Antibody variants against a bacterial dihydroorotate dehydrogenase

The starting design is an antibody Fv that sits across two helices and the adjoining loops of its target, dihydroorotate dehydrogenase from Gammaproteobacteria (the sequence may be one domain of it). All structures and binding outcomes here come from computation, not measurement.

Target: MELSVTTTMQIILCNCPDEQIAEQIARQLLSMQQAACINILPGVRSIYRWQGQIETSVEVAMLIKAPVAQFDAISQTICRLHPYTVPEIIAVPVTQGFLPYLHWVNEECLPNE

Starting design: VH: QVQLQESGPGLVKPSETLSLTCTVSGFSISYTEFHWVRQAPGKGLEWLGVIFYNGNTNYNTPFTSRLTISVDTSKNQFSLKLSSVTAADTAVYYCARGVSKDGDHWGQGTLVTVSS VL: EIVLTQSPDFQSVTPKEKVTITCRASQSNFLILHWYQQKPDQSPKLLIKHTNKLHSGIPSRFSGSGSGTDFTLTINSLEAEDAATYYCQQVTANYDTFGQGTKLEIK

In silico complex, binder last:
């Protein structure tokens, strides 16, 4: 049997302006069963170019653990709720994982009923 | 900068389809979400639905069978079609961009009257 | 679905008074809630975003607070130009809802 039946997992990275916003988005993603777990990391210093100037801000990062198939749904939810016009929503594929954990992620993102 | 402008017929006959277009300037519709909201005379705001950057839509439940929101990225426009209208659909119709750090952007609104 | 109920529906107020408008949600789900002002024959205008974040250009006499199911818009010293209808709006992953509105009149 080929392991391609196992849904591949991804980690979606998304920065928020503060913990309140990160928690609000994270709880919506979980309640919609779009993700299984979200790590919220405070104290992120972001340095970027905006309108020709280099700017710095303090942000909160989310690491969103979800099946690859959930990317579009997660992106729509983040865009709905995120205060930035163009939020950072980028994914990193999980190339290996502890199989019971990967299974758990897939099970948590299955629809009710 | 970002401007939204509704356009379309101001009078629609009962049972026909109400059709409106929102023209967006100063911002690409491919980057975020856009909404239709209406307000019957003397009444409150009623959210109709949203179209996302990827073309997906969500509609307010009472309108799921009658409402279509679509996008024309080449013209930077999105549109509303509401079928089988009645007098209860008489309202000012607004297009809007979702709230962001830059705030909100609303069109000026266009009154659509459903009358024979 | 989440229903937003504002209180009061209407209030006649005098300048310099403190005015409080409430918005109650039918469910508590870490709601994202915004407040709008609408004057006659005008589009709604954003006042407060994400419960308590004052939008740029809005006078500091406006403030927002709340959590769970109970949210409040406060105008600390009412000005004549604040006569308008005020709406709360919630945003979830799938849909928006508006409160029914609160009309403030001066006098």
């Amino acid at each position: 049997m080929e392991l391609s039946v196992t849904t591949t997992m991804q980690i979606i990275l998304c920065n928020c302006p503060d913990e309140q916003i990160a928690e609000q988005i994270a709880r919506q993603l979980l309640s919609m069963q779009q993700a299984a777990c979200i790590n919220i990391l405070p104290g992120v210093r972001s340095i970027y170019r905006w309108q020709g100037q280099i700017e710095t801000s303090v942000e909160v990062a989310m690491l969103i653990k979800a099946p690859v198939a959930q990317f579009d749904a997660i992106s729509q939810t983040i865009c709905r709720l995120h205060p930035y016009t163009v939020p950072e929503i980028i994914a990193v594929p999980v190339t290996q994982g502890f199989l019971p954990y990967l299974h758990w992620v897939n099970e948590e993102c299955l629809p009710n009923e | 900068q970002v401007q939204l402008q509704e356009s379309g017929p101001g009078l629609v006959k009962p049972s026909e389809t109400l059709s409106l277009t929102c023209t967006v300037s100063g911002f690409s519709i491919s980057y975020t979400e856009f909404h239709w909201v209406r307000q019957a005379p003397g009444k409150g705001l009623e959210w109709l639905g949203v179209i996302f950057y990827n073309g997906n839509t969500n509609y307010n439940t009472p309108f799921t069978s009658r409402l279509t929101i679509s996008v024309d990225t080449s013209k930077n426009q999105f549109s509303l079609k509401l079928s089988s209208v009645t007098a209860a659909d008489t309202a000012v119709y607004y297009c809007a961009r979702g709230v962001s750090k830059d705030g909100d952007h609303w069109g000026q609104g266009t009154l659509v009257t459903v009358s024979s | 679905e989440i229903v937003l109920t504002q209180s009061p529906d209407f209030q006649s107020v005098t300048p310099k008074e403190k005015v409080t408008i409430t918005c109650r949600a039918s469910q508590s789900n870490f709601l994202i809630l915004h407040w709008y002002q609408q004057k006659p024959d005008q589009s709604p205008k954003l006042l407060i975003k994400h419960t308590n974040k004052l939008h740029s250009g809005i006078p500091s006499r406006f403030s927002g607070s709340g959590s769970g199911t109970d949210f409040t818009l406060t105008i600390n010293s009412l000005e004549a130009e604040d006569a308008a209808t005020y709406y709360c709006q919630q945003v979830t992953a799938n849909y928006d809802t508006f409160g029914q509105g609160t009309k403030l009149e001066i006098k």

Binder residues carry H: for the heavy chain or L: for the light chain, and residues without a prefix belong to the target. Numbering is sequential along each chain and follows no antibody scheme.

Target Arg80 lies at the center, forming salt bridges with H:Glu33 and L:Asp96, hydrogen bonding to the CDR-L3 backbone, and resting against H:Phe52 and L:Val91. The heavy chain also covers Gln76, Cys79 and the loop from Pro83 to Thr85. The light chain follows the other helix, from Ile21 to Met32. Each mutant is compared with the reference, the best design so far, which is initially the starting design.

What does the swap L:Thr51Gln do in CDR-L2?

Prediction: The mutant ranks higher and becomes the reference. Threonine only grazes Gln20, whereas glutamine hydrogen bonds to Gln24. Its longer side chain probably brings an amide within reach of this polar helix face. Elsewhere, L:Thr92 gains contact with Gln28.

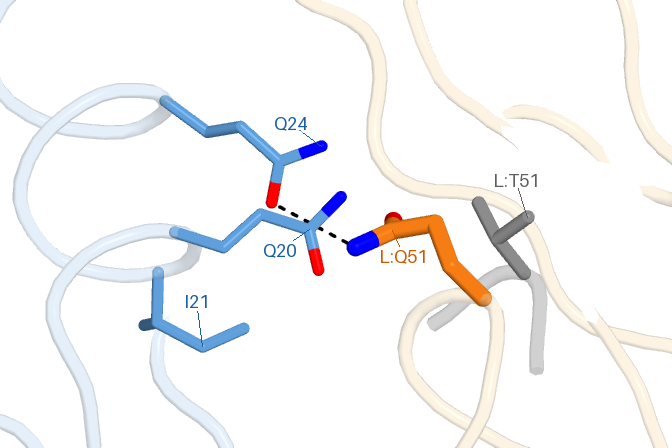
L:Thr51Gln, with the old side chain in gray, the new one in orange, and target Gln20, Ile21 and Gln24 in blue. Throughout, dashed lines are the polar contacts of just the one model drawn; some don't hold up in repeat predictions, and the text doesn't count them.

How does H:Ser100Lys fare in CDR-H3?

Prediction: Predicted affinity increases, and the swap is carried forward. Serine touches Thr85 and hydrogen bonds to it. Lysine gives up that bond but lies along Pro83 and Thr85 and bonds to the backbone of Cys79 and His82. Carbonyls exposed at the end of a helix suit a positive charge, which may explain the gain. L:Gln51 also picks up a hydrogen bond to Gln20.

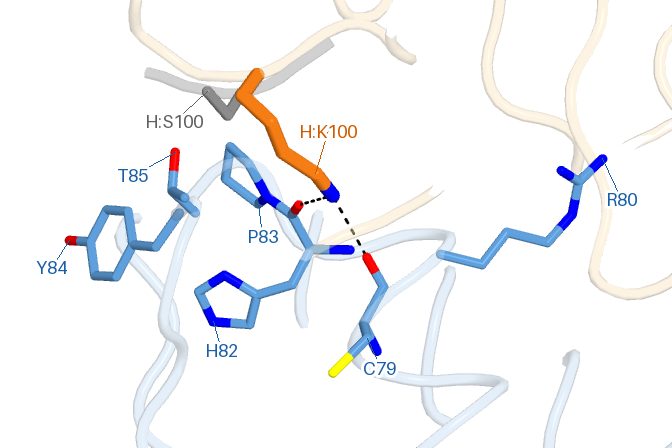
H:Ser100Lys beside target Cys79, His82, Pro83 and Thr85.

What happens with L:Val91Asp in CDR-L3?

Prediction: It is predicted to bind far worse, so valine stays. Nonpolar contact with Arg80 gives way to a salt bridge. That arginine already pairs with H:Glu33 and L:Asp96, so another carboxylate probably crowds like charges together and sheds its water for little return.

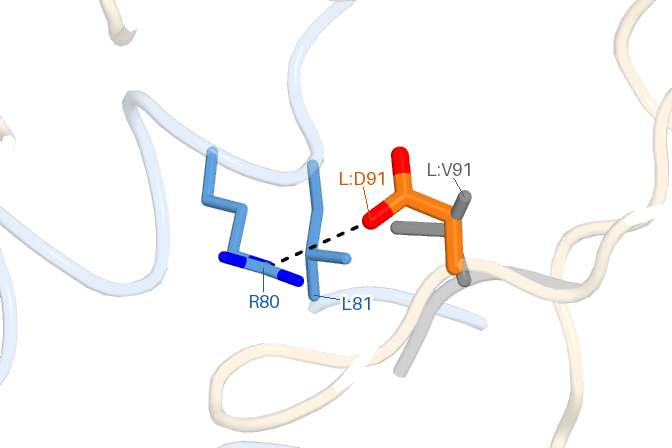
L:Val91Asp beside target Arg80 and Leu81.

What is the effect of L:Ile32Phe in CDR-L1?

Prediction: The swap is computed to be unfavorable and is dropped. Isoleucine fits against Gln24 and Leu81, and phenylalanine reaches Ile21 and Ile25 as well. However, Arg80 loses its contact with L:Val91 and its hydrogen bond to the L:Ala93 backbone. The ring's bulk may disturb the way CDR-L3 holds the arginine.

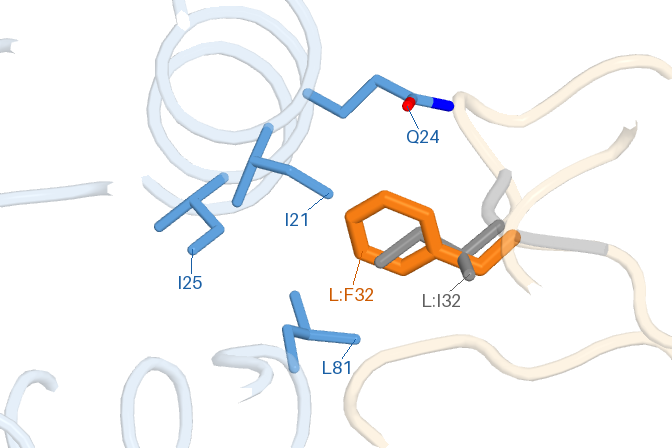
L:Ile32Phe among target Ile21, Gln24, Ile25 and Leu81.

Where does H:Tyr53Met, in CDR-H2, rank?

Prediction: It ranks lower, and the reference stands. Tyrosine lies against Gln76 and Cys79 and hydrogen bonds to the Gln76 backbone. Methionine keeps only the Cys79 contact, and neighboring H:Asn54 loses its own bond to Gln76. A flexible thioether seems a poor substitute for a rigid ring with a hydroxyl.

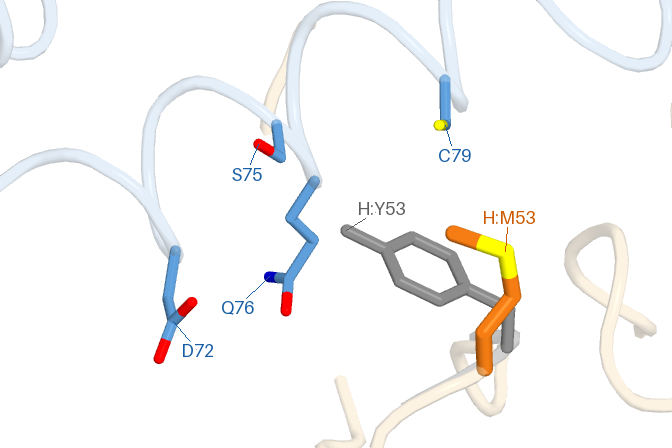
H:Tyr53Met near target Ser75, Gln76 and Cys79.

What follows from L:Ala93Val in CDR-L3?

Prediction: Predicted affinity decreases, so alanine is retained. Alanine touches Met32 while its backbone bonds to Gln28 and Arg80. Valine adds side-chain contact with Gln28 and Thr77 but loses the Gln28 hydrogen bond. A branch so close to the backbone may fit this loop awkwardly.

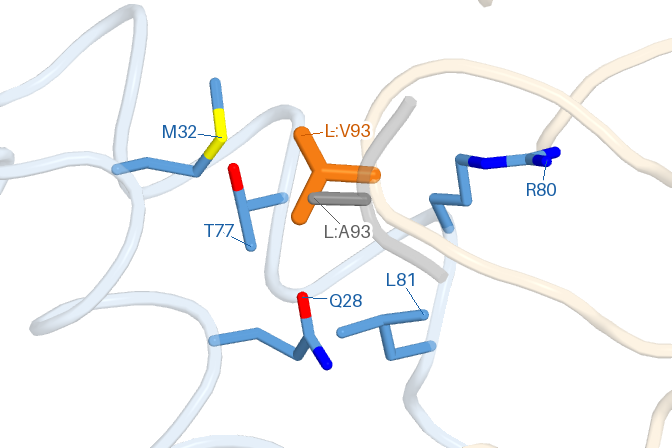
L:Ala93Val with target Gln28, Met32, Thr77 and Arg80.

How does L:His50Gln compare in CDR-L2?

Prediction: It ranks about the same and is not adopted. Histidine rests on Ile21 and Pro83, which glutamine hardly reaches, suggesting that the polar ring gains little from these nonpolar neighbors. The bond from L:Gln51 to Gln20 disappears here, as it does in the lower-ranking mutants above, so that loss alone is unlikely to explain their results.

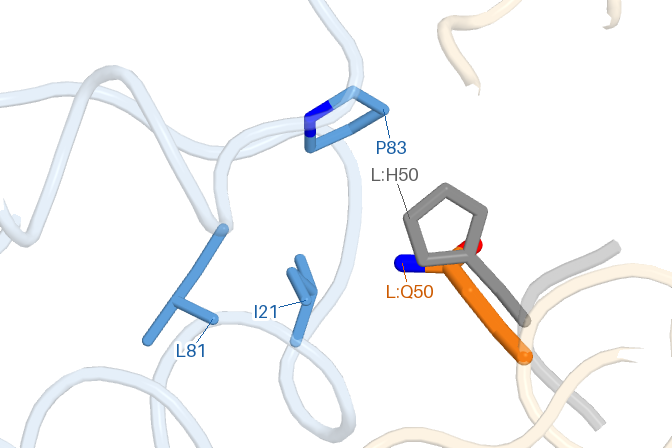
L:His50Gln near target Ile21, Leu81 and Pro83.

What does H:Phe52Tyr do in CDR-H2?

Prediction: Predicted affinity is essentially unchanged, and phenylalanine remains. Either ring lies against Gln76 and Arg80, and the added hydroxyl finds no hydrogen-bond partner on the target. The ring they share appears to do the work.

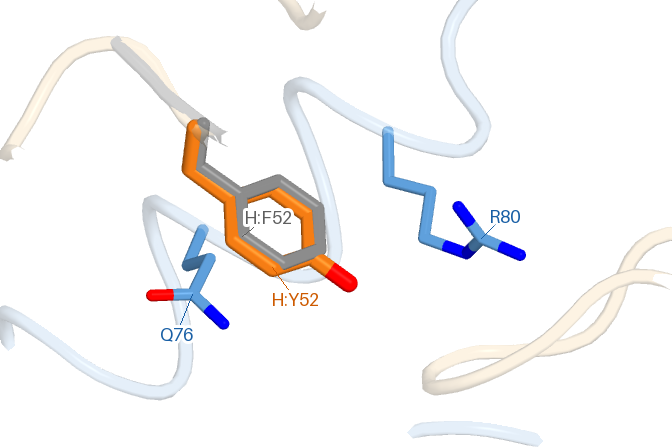
H:Phe52Tyr beside target Gln76 and Arg80.

What happens with L:His50Phe?

Prediction: This mutant is predicted to bind better and becomes the reference. Phenylalanine meets the same Ile21 and Pro83 as histidine, and H:Lys101 gains contact with Pro83. With the partners at L:50 unchanged, the likely difference is chemical: a hydrocarbon ring can cover this nonpolar patch without taking polar nitrogens away from water.

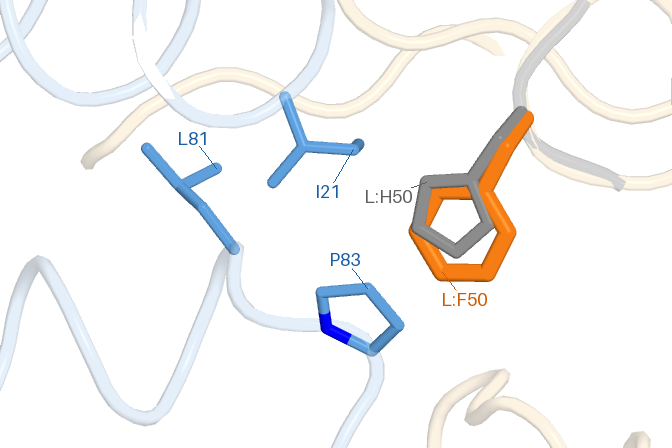
L:His50Phe near target Ile21, Leu81 and Pro83.

How does L:Val91Gly fare?

Prediction: The mutant ranks lower and is set aside. Valine supports Arg80, while glycine only skims Arg80 and Leu81, and L:Asn94 loses touch with Met32. Removing the side chain probably leaves a gap and loosens the loop. Taken with the aspartate result, this suggests a need for nonpolar bulk here.

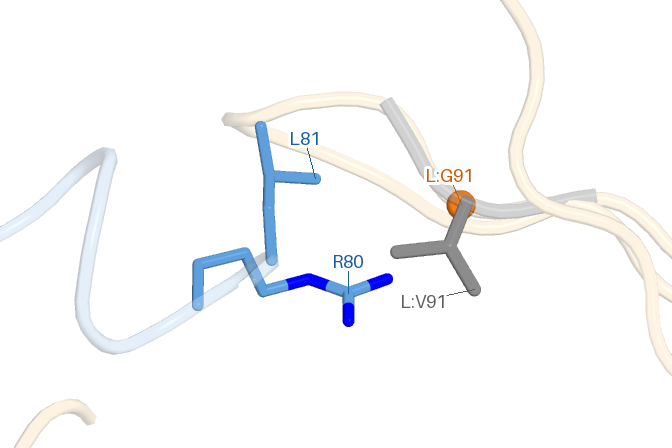
L:Val91Gly beside target Arg80 and Leu81.

What is the effect of L:Phe50Trp?

Prediction: The swap is computed to be about neutral, so phenylalanine stays. Tryptophan keeps the Ile21 and Pro83 contacts and adds a backbone hydrogen bond to Gln20. Meanwhile, L:Gln51 loses its bond to Gln20, and H:Lys100 loses one to the Arg80 backbone. These changes may offset each other, with either hydrophobic ring covering the patch adequately.

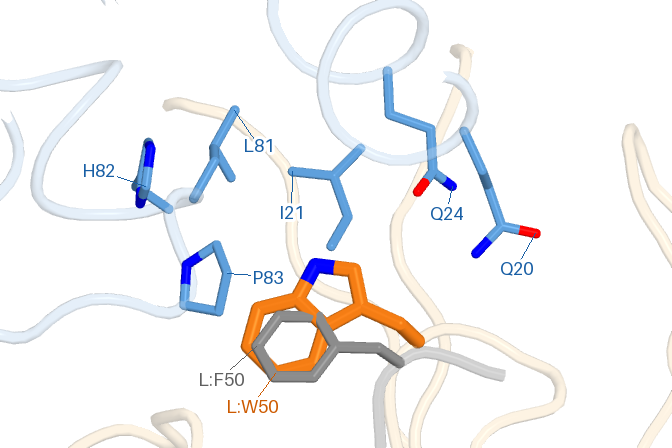
L:Phe50Trp with target Gln20, Ile21 and Pro83.

Where does L:Thr92Asp, in CDR-L3, rank?

Prediction: It comes out roughly level with the reference, which is kept. Aspartate loses threonine's contact with Gln28 but preserves the backbone hydrogen bond to Arg80. This position seems to act mainly through its backbone, which could explain why it accepts a charge that neighboring L:91 does not.

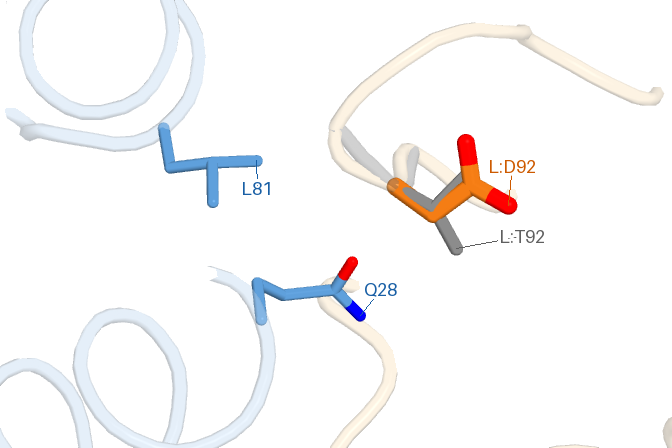
L:Thr92Asp near target Gln28 and Leu81.

What follows from L:Val91Leu?

Prediction: It is predicted to bind about as well, and valine is retained. Leucine maintains the Arg80 contact and also reaches Leu81. Apparently either aliphatic side chain fills the space, and the extra reach brings no clear benefit.

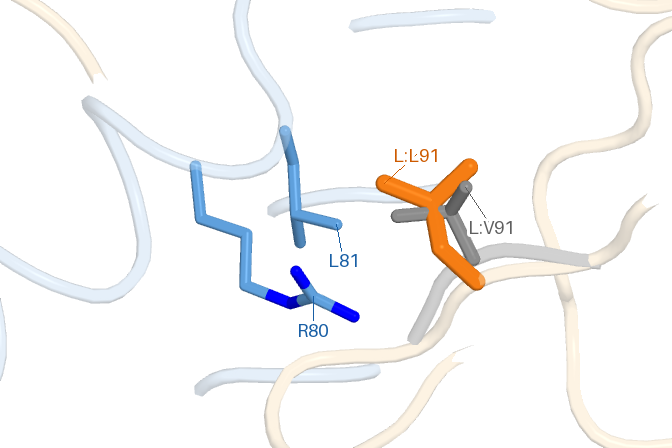
L:Val91Leu beside target Arg80 and Leu81.

How does L:Gln51Ile compare?

Prediction: The swap is computed to be unfavorable, so glutamine stays. Isoleucine cannot make glutamine's side-chain hydrogen bonds to Gln20 and Gln24 and scarcely meets either residue. The contacts of L:Val91 with Arg80 and L:Thr92 with Gln28 also vanish. Like the original threonine, isoleucine probably lacks the polar reach this site favors.

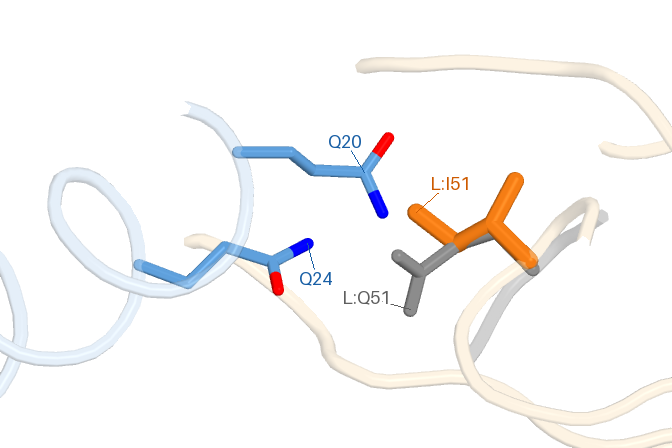
L:Gln51Ile facing target Gln20 and Gln24.

What does L:Ala93Pro do?

Prediction: Predicted affinity holds about steady, and the reference is unchanged. Proline gives up alanine's backbone bonds to Gln28 and Arg80 but nestles against Gln28, Met32, Thr77 and Leu81. Broader contact and a stiffer loop may compensate. Valine also adds contact yet ranks lower, so the contacts alone do not explain the difference.

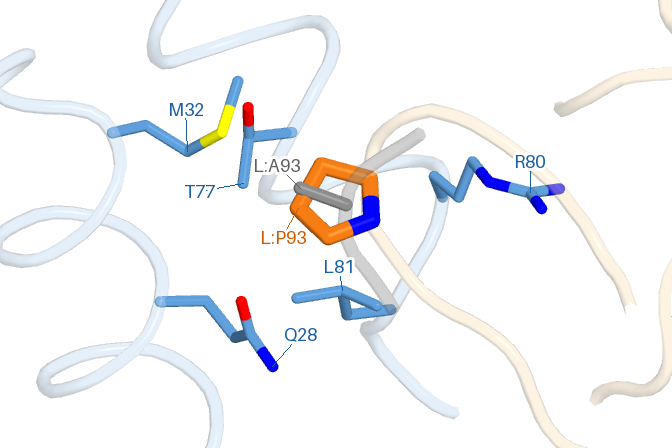
L:Ala93Pro among target Gln28, Met32, Thr77 and Leu81.

Which design ranks highest overall?

The best design combines L:Thr51Gln + H:Ser100Lys + L:His50Phe. It is predicted to bind far better than the start, and its interface is modelled with confidence.

Final design: VH: QVQLQESGPGLVKPSETLSLTCTVSGFSISYTEFHWVRQAPGKGLEWLGVIFYNGNTNYNTPFTSRLTISVDTSKNQFSLKLSSVTAADTAVYYCARGVKKDGDHWGQGTLVTVSS VL: EIVLTQSPDFQSVTPKEKVTITCRASQSNFLILHWYQQKPDQSPKLLIKFQNKLHSGIPSRFSGSGSGTDFTLTINSLEAEDAATYYCQQVTANYDTFGQGTKLEIK

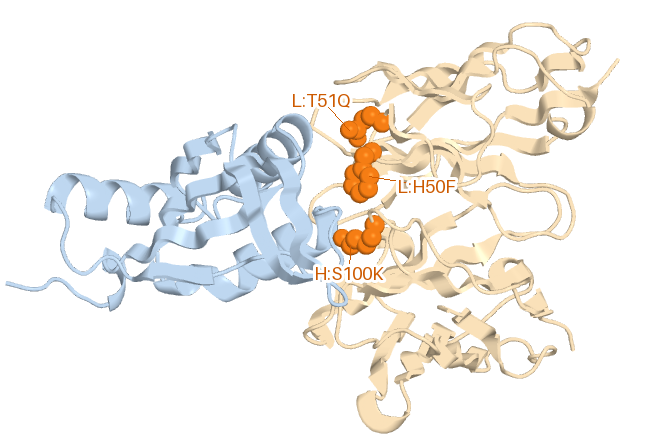
The whole final complex, with the target in pale blue, the binder in pale orange, and the side chains that differ from the start as orange spheres.

What does this target want from a binder?

The predictions favor an interface built around Arg80, with the acids H:Glu33 and L:Asp96, the CDR-L3 backbone, phenylalanine or tyrosine at H:52, and valine or leucine at L:91. Around that core, they favor lysine at H:100 for the backbone carbonyls at the helix end, glutamine at L:51 for Gln20 and Gln24, and phenylalanine or tryptophan at L:50 for Ile21 and Pro83. Tyrosine is preferred to methionine at H:53, while L:92 tolerates aspartate and L:93 accepts alanine or proline.

They disfavor aspartate at L:91 most strongly, and also glycine there, phenylalanine at L:32, valine at L:93 and isoleucine at L:51. Added contact alone does not reliably raise predicted affinity. The favored swaps appear to match the local chemistry while leaving the hold on Arg80 intact.